# Side-chain replacements in a minibinder against a songbird S100 protein

The target was protein S100 from Passeriformes: MPTETERCIESLLAVFQRYAGREGSSVTLSKREFRAFMDTELAAFTKNQKDPGVVDRMMKKLDMNSDGQLDFQEFLNLIGGIAVACHDSLILKSPNP

The starting design was an 89-residue minibinder: SPDMAEFKRKMAELLKNAENMTMDEAGEASNKVVDETKEKIKAQAEAEGISEDVVMDMIDGLYEFQMAFLRLVELMNRRKREEEARANQ

A model of the two together, with the target as the first chain:
């Protein structure tokens, strides 16, 4: 039986593969695949976003080797940034300093 | 950065009322806080000669935090809907 952590890892792999497997290389995300990920998995943000360049800038910042593709580690850097921001938000929300 | 700390404080205050917000309301309220903070960052950058690249990095940090806020609101609303559905059985 997988532990909770193993299930989290499996889910992250599954999400990445769902979008990376659509075109070209199945081990990296193209710009089109990354935008599809953002529009589907982070729809609340992209639906309300008024800045047309934000997704492209996020990808450019995540793409450490500047090859126009995101590998799994670069993808996890985004997920980790969001997870840290969620954690920080919950701390700031707490009524007990 | 005092602008970032104030931004995070305002977003945390919105989060306290998140269960009473629709996703559209959360989007609008957080966009207002983001827009206010963007204007402060741009004004300070103009006054201090901060490069556009640094300004855009700061603005993108606001969006990352906004993504987290909207995800938390969505999770809280989902839990509330599930609790209400069970109570009506």
């Amino acid at each position: 039986m997988p532990t909770e952590t193993e299930r989290c890892i499996e889910s992250l792999l599954a999400v990445f593969q769902r979008y990376a497997g659509r075109e070209g290389s199945s081990v990296t995300l193209s710009k089109r695949e990354f935008r599809a990920f953002m529009d589907t998995e982070l729809a609340a943000f992209t639906k309300n976003q008024k800045d047309p360049g934000v997704v492209d800038r996020m990808m450019k910042k995540l793409d450490m080797n500047s090859d126009g593709q995101l590998d799994f580690q670069e993808f996890l850097n985004l997920i980790g940034g969001i997870a840290v921001a969620c954690h920080d938000s919950l701390i700031l929300k707490s009524p007990n300093p | 950065s005092p602008d970032m700390a104030e931004f995070k404080r305002k977003m945390a205050e919105l989060l306290k009322n998140a269960e009473n917000m629709t996703m559209d309301e959360a989007g609008e309220a957080s966009n207002k806080v983001v827009d206010e903070t963007k204007e402060k960052i741009k004004a300070q950058a103009e006054a201090e000669g901060i490069s556009e690249d640094v300004v855009m990095d700061m603005i993108d940090g606001l969006y990352e935090f906004q993504m987290a806020f909207l995800r938390l609101v969505e999770l809280m609303n989902r839990r509330k809907r599930e609790e209400e559905a069970r109570a009506n059985q």

The site combined two regions of the target. One ran from Ala44 to Lys61, with hydrophobic Phe45, Val54 and Met58 among polar and charged residues. The other followed a helix from Gly81 to Lys93. The binder laid its helix 3 across both, with helix 2 beside target Lys47 and Asn48 and helix 1 beside target Leu92 and Lys93.

All structures were modeled, so every effect on binding is a prediction, not a measurement. Each mutant was compared with the parent, the best design up to that point.

## 1. Position 64

The helix 3 replacement p.Glu64Ile greatly increased predicted affinity. Glutamate had rested against target Gly81. Isoleucine kept that contact and reached target Ile82, while binder Met67 gained target Met38. This nonpolar patch offered a carboxylate little compensation for shedding water, which probably explained the preference for a hydrocarbon. The mutant became the parent.

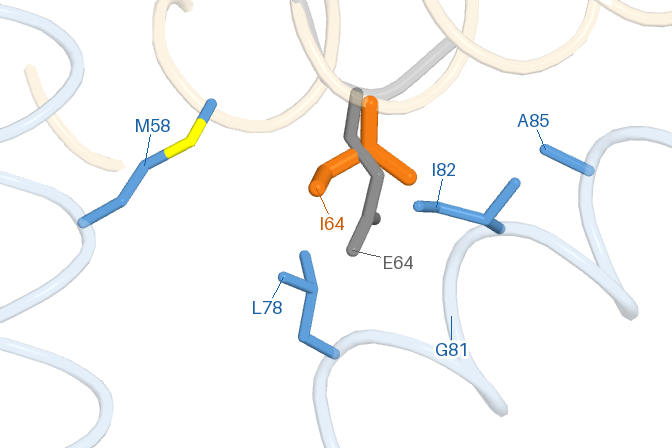
Replacement p.Glu64Ile near target Gly81 and Ile82, with the old side chain gray, the new one orange and target residues blue. Only one of the repeated predictions is pictured each time, with dashes for its possible hydrogen bonds; the discussion ignores those that don't recur across predictions.

## 2. Position 68

Also in helix 3, p.Ala68Leu was strongly disfavored by the calculation. Alanine had fitted against target Ala85 and Cys86, but with leucine the binder could not be placed reliably. The helices probably approached too closely here for the larger side chain, although no dependable structure showed this. Ala68 stayed.

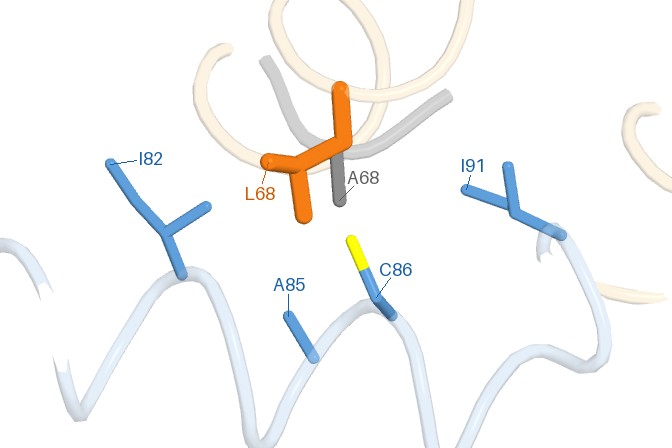
Replacement p.Ala68Leu beside target Ala85 and Cys86.

## 3. Position 72

With p.Leu72Val, one turn farther along, predicted affinity was much lower. Leucine had bridged target Cys86 and Leu90, whereas the shorter valine touched only Cys86. Lost hydrophobic contact was a likely cause, perhaps compounded by valine's weaker tendency to form helices. The parent kept leucine.

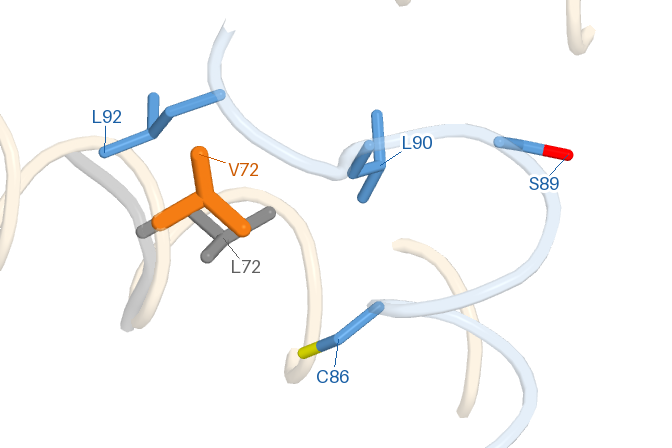
Replacement p.Leu72Val near target Cys86 and Leu90.

## 4. Positions 27 and 56

The mutant combining p.Gly27Tyr in helix 2 with p.Met56Lys in helix 3 scored below the parent. Where glycine had only grazed target Asn48, tyrosine lay against it and hydrogen-bonded to its backbone, but binder Asn31 lost its own bond to that backbone. Lys56 gave up methionine's contact with target Arg57, possibly through charge repulsion. Binder Tyr63 also lost target Gln49, and binder Met67 lost target Met38. The two effects could not be separated, and neither replacement was kept.

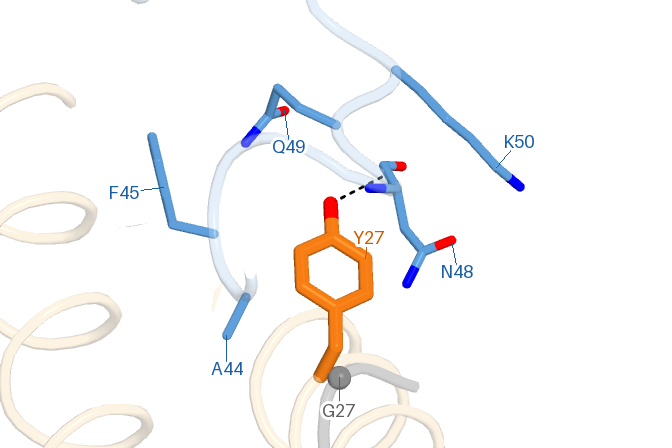
Replacement p.Gly27Tyr near target Asn48 and Gln49.

## 5. Positions 23 and 72

Predicted affinity decreased sharply when p.Met23Tyr in helix 2 accompanied p.Leu72Met. Met23 had scarcely reached the target, while tyrosine met target Ala44 and hydrogen-bonded to its backbone. Met72 retained target Cys86 and Leu90 and added Ser89. However, binder Phe65 lost target Ser89, and binder Met76 lost target Lys93. The new contacts may have come at their neighbors' expense, but neither replacement could be singled out. Both were discarded.

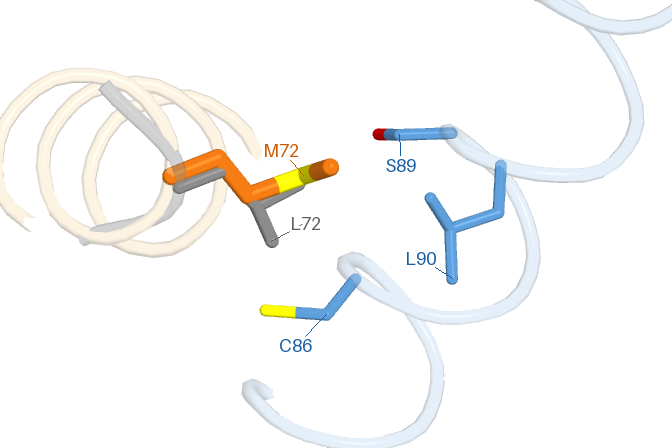
Replacement p.Leu72Met against target Cys86, Ser89 and Leu90.

## 6. Positions 16 and 63

The calculation disfavored p.Lys16Ser in helix 1 together with p.Tyr63Gln in helix 3. Serine kept only a trace of lysine's contact with target Lys93. Tyrosine had covered target Phe45, Gln49, Asp51, Val54 and Met58 and hydrogen-bonded to Asp51, whereas glutamine retained Phe45 alone. Binder Gln66 gained a hydrogen bond to target Gln49, but binder Asp60 lost its salt bridge to target Arg57, and binder Met76 left target Lys93. Removal of the broad aromatic ring was a plausible but untested explanation. The parent stood.

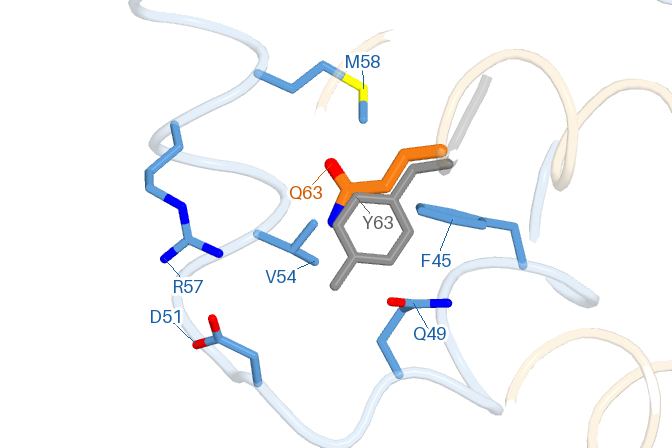
Replacement p.Tyr63Gln among target Phe45, Gln49, Asp51, Val54 and Met58.

## 7. Positions 31 and 67

Pairing p.Asn31Gln in helix 2 with p.Met67Ala in helix 3 gave a much lower predicted affinity. Glutamine did not preserve asparagine's hydrogen bond to the backbone of target Asn48. Methionine had filled a pocket formed by target Met38, Phe45, Met58 and Ile82, of which alanine reached only Phe45. Binder Gln66 and Met76 also lost contacts, although binder Lys8 gained a salt bridge to target Asp88. An underfilled pocket was probably costly, but the missing hydrogen bond could have contributed. The pair was dropped.

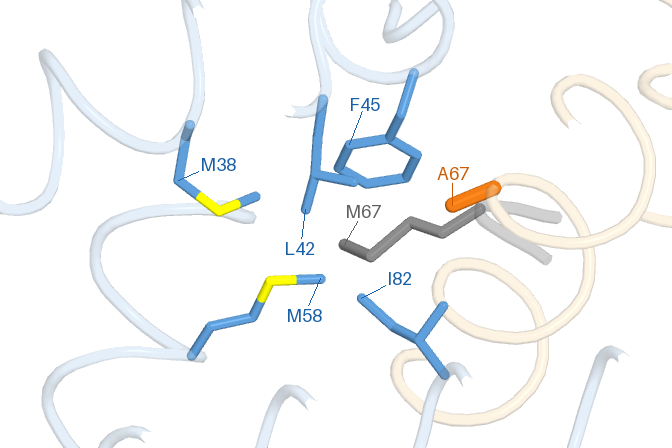
Replacement p.Met67Ala facing target Met38, Phe45, Met58 and Ile82.

## 8. Positions 8 and 16

Two helix 1 replacements, p.Lys8Met and p.Lys16Glu, together decreased predicted affinity. Lys8 had brushed target Asp88 and Leu92, and methionine settled against Leu92. Glu16 hardly touched target Lys93, despite its opposite charge. Removing a positive charge near Asp88 may have mattered, but the contacts gave no clear explanation. Both lysines remained.

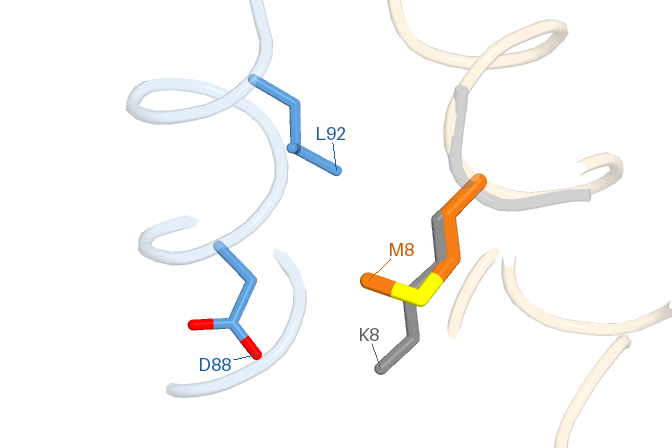
Replacement p.Lys8Met near target Asp88 and Leu92.

## 9. Position 16

On its own, p.Lys16Asp left predicted affinity essentially unchanged. Aspartate exchanged lysine's contact with target Lys93 for one with Ser94, hydrogen-bonding to its side chain and backbone. Binder Tyr63 no longer packed against target Asp51. Hydrogen bonds at an interface's edge often merely replace bonds to water, which could explain the absence of a gain. Lys16 was retained.

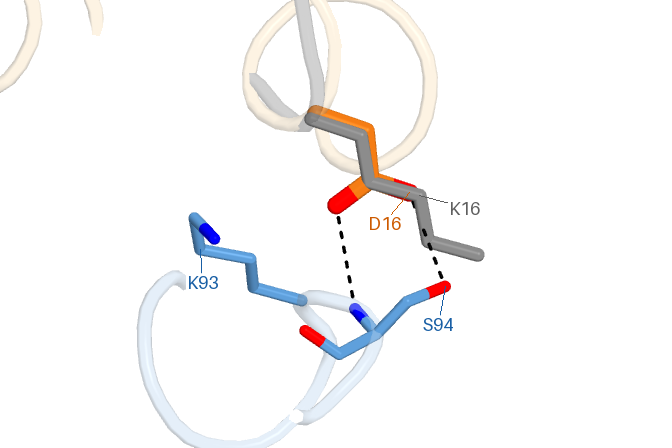
Replacement p.Lys16Asp beside target Lys93 and Ser94.

## 10. Positions 16 and 64

Combining p.Lys16Glu with p.Ile64Val produced a mutant that scored below the parent. Glu16 still lay against target Lys93, and Val64 still met target Gly81 and Ile82, so the contacts did not explain the decline. Valine buries less nonpolar surface than isoleucine, but Glu16, also present in the disfavored mutant 8, could have been responsible. Neither was adopted.

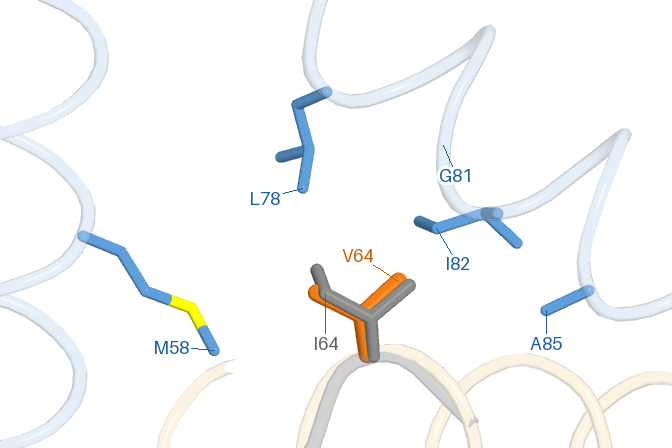
Replacement p.Ile64Val near target Gly81 and Ile82.

## 11. Position 16

The conservative replacement p.Lys16Arg scored about level with the parent. Arginine stayed against target Lys93 and added hydrogen bonds to the target backbone at Leu92 and Lys93. Elsewhere, binder Asp60 lost its salt bridge to target Arg57, and binder Tyr63 stopped packing against target Asp51. With aspartate and arginine both tolerated, the sign of the charge here appeared unimportant. The parent was unchanged.

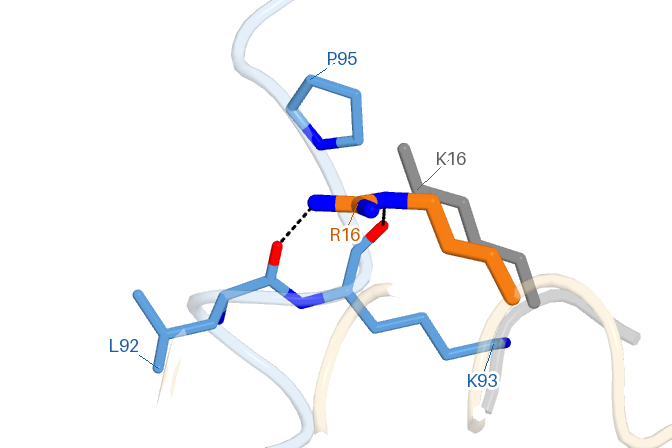
Replacement p.Lys16Arg near target Leu92 and Lys93.

## 12. Positions 23 and 60

Predicted affinity barely moved with p.Met23Gln and the helix 3 replacement p.Asp60Gln. Gln23, like methionine, only skimmed target Ala44 and Asn48. Gln60 traded aspartate's salt bridges to target Arg57 and Lys61 for packing against Met58 and Lys61. Binder Ile64 gained target Leu78 and binder Gln66 hydrogen-bonded to target Gln49, while binder Tyr63 lost target Gln49 and Asp51. Gains and losses may have balanced, and the salt bridges seemed dispensable in this combination. The pair was not carried forward.

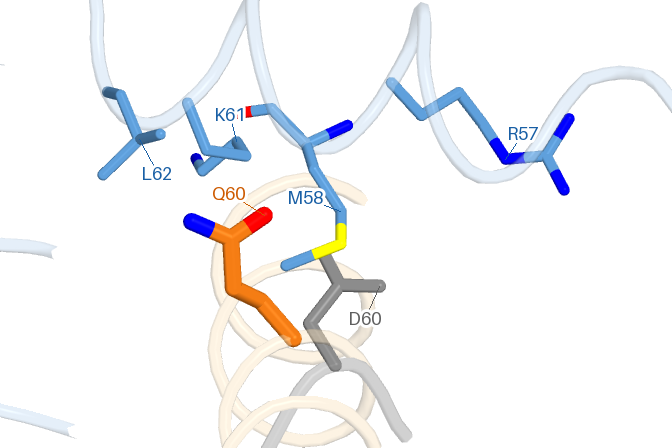
Replacement p.Asp60Gln beside target Arg57, Met58 and Lys61.

## 13. Position 67

Introducing p.Met67Phe caused a large decrease in predicted affinity. The ring kept target Phe45 and Ile82 and reached Leu42, but lost Met38 and Met58. Binder Asn31, Ile64 and Gln66 lost interactions too, although binder Leu70 gained target Asn48. Hydrophobicity alone thus seemed insufficient: a rigid ring probably could not follow the pocket as flexible methionine did. Met67 stayed.

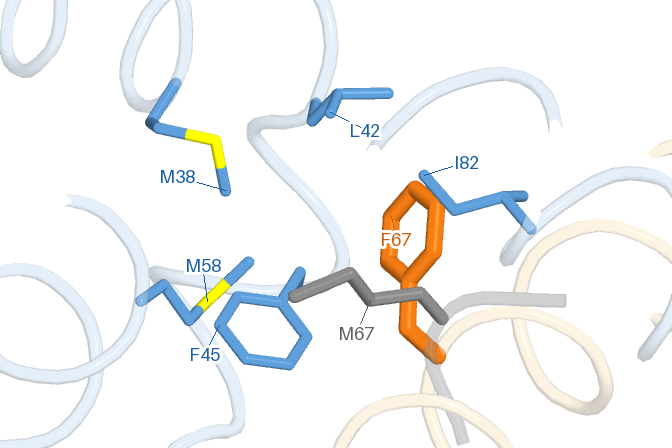
Replacement p.Met67Phe among target Met38, Leu42, Phe45, Met58 and Ile82.

## 14. Position 76

The calculation was largely indifferent to p.Met76Ile, late in helix 3. Methionine had leaned on target Lys93, while isoleucine made no lasting contact. This peripheral interaction apparently contributed little, and the parent kept methionine.

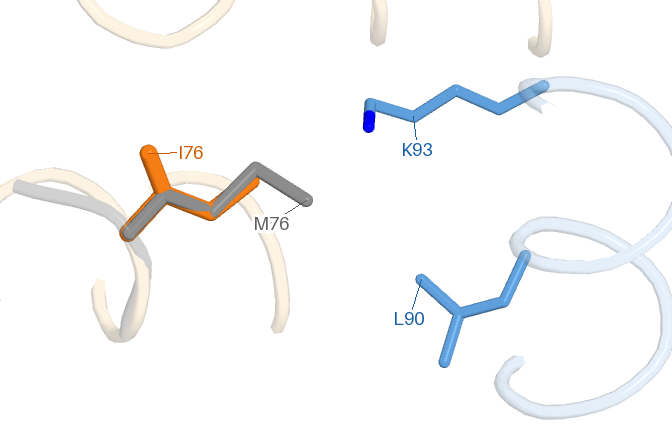
Replacement p.Met76Ile near target Leu90 and Lys93.

## 15. Positions 65 and 75

Predicted affinity was higher with p.Phe65Trp and p.Leu75Ser, both in helix 3. Tryptophan preserved phenylalanine's contacts with target Ala85 and Ser89, extended to Asp88 and hydrogen-bonded to Ser89. Neither leucine nor serine at position 75 steadily touched the target, and binder Ile64 lost target Gly81. The larger indole ring, with its polar NH, plausibly suited this partly polar surface, but an indirect effect of Ser75 could not be excluded. Both replacements entered the parent.

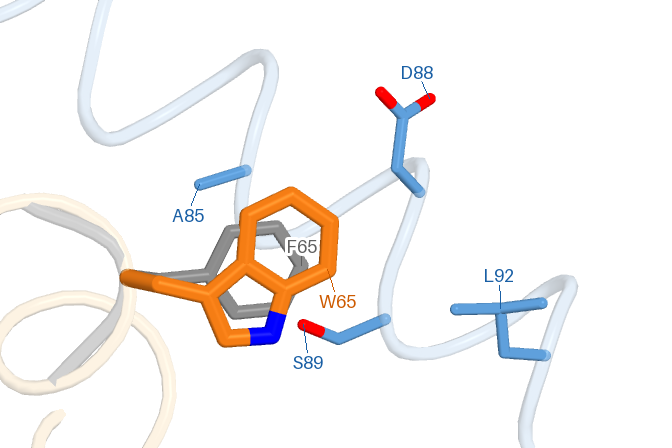
Replacement p.Phe65Trp beside target Ala85, Asp88 and Ser89.

## 16. Position 71

The helix 3 replacement p.Arg71Thr was favored by the calculation. Both side chains rested against target Cys86, so the contacts did not account for the gain. A compact, uncharged residue may have been easier to accommodate there than a long, charged one. This mutant became the parent.

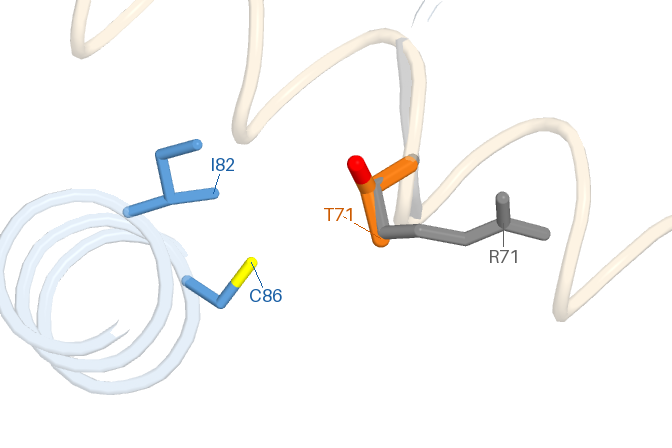
Replacement p.Arg71Thr near target Ile82 and Cys86.

## 17. Position 67

The p.Met67Lys mutant scored far below the parent. Lysine still reached target Phe45, Met58 and Ile82, losing only Met38. Although similarly long and flexible, it brought a charge into a nonpolar pocket, probably at a high cost in desolvation. Methionine was retained.

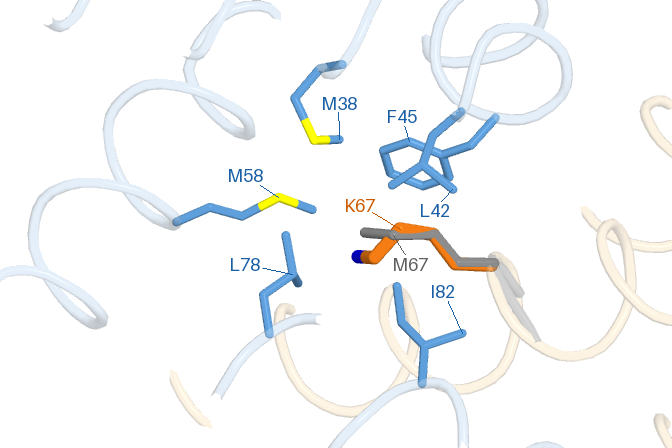
Replacement p.Met67Lys among target Met38, Phe45, Met58 and Ile82.

## 18. Positions 59 and 68

Together, p.Ile59Asn and p.Ala68Ile in helix 3 greatly decreased predicted affinity. Position 59 had no stable target contact before or after, and Ile68 met target Ala85 and Cys86 as alanine had. Elsewhere, binder Asp24 lost its salt bridge to target Lys47, binder Tyr63 lost its hydrogen bond to target Asp51, and binder Asn31 switched from the backbone to the side chain of target Asn48. Binder Leu70 and Glu74 gained target Asn48 and Ala44, respectively. Bulk at position 68 may have shifted the binder, consistent with mutant 2, but Asn59 could also have disturbed its fold. Neither replacement was kept.

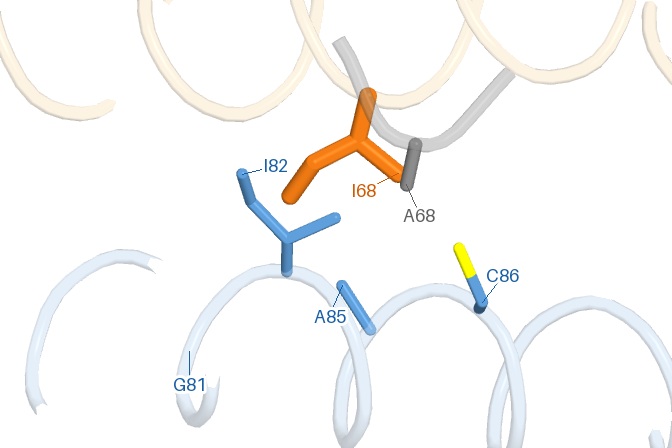
Replacement p.Ala68Ile against target Ala85 and Cys86.

## The resulting design

Mutant 16 was the best overall, carrying p.Glu64Ile, p.Phe65Trp, p.Arg71Thr and p.Leu75Ser: SPDMAEFKRKMAELLKNAENMTMDEAGEASNKVVDETKEKIKAQAEAEGISEDVVMDMIDGLYIWQMAFLTLVESMNRRKREEEARANQ

Its predicted affinity was far higher than that of the starting design, and its interface was modeled with confidence. In this model, binder Trp65 also reached target Leu92, although its hydrogen bond to Ser89 was not evident. Binder Ile64 was no longer among the clear contacts, leaving the structural basis of its benefit uncertain.

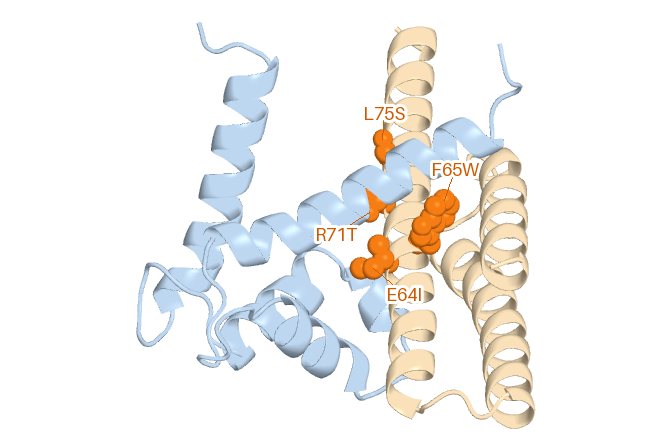
The final complex, with the target pale blue, the binder pale orange and side chains differing from the start as orange spheres.

## What the predictions favored

Helix 3 of the binder carried the interface. The predictions favored flexible, nonpolar methionine at position 67, in the pocket of target Met38, Phe45, Met58 and Ile82. They also favored small alanine at 68 against target Ala85 and Cys86, leucine at 72 spanning target Cys86 and Leu90, isoleucine over glutamate at 64, and threonine over arginine at 71. Aromatic Tyr63 and Trp65 appeared well suited to the partly polar flanks, although that evidence came from double mutants.

The clearest things to avoid were a charge or rigid ring at 67, extra bulk at 68 and a shorter side chain at 72. At the rim, positions 16 and 76 tolerated some variation, and added hydrogen bonds alone brought no predicted gain. The calculations chiefly favored side chains matched in size and shape to the target's hydrophobic surface.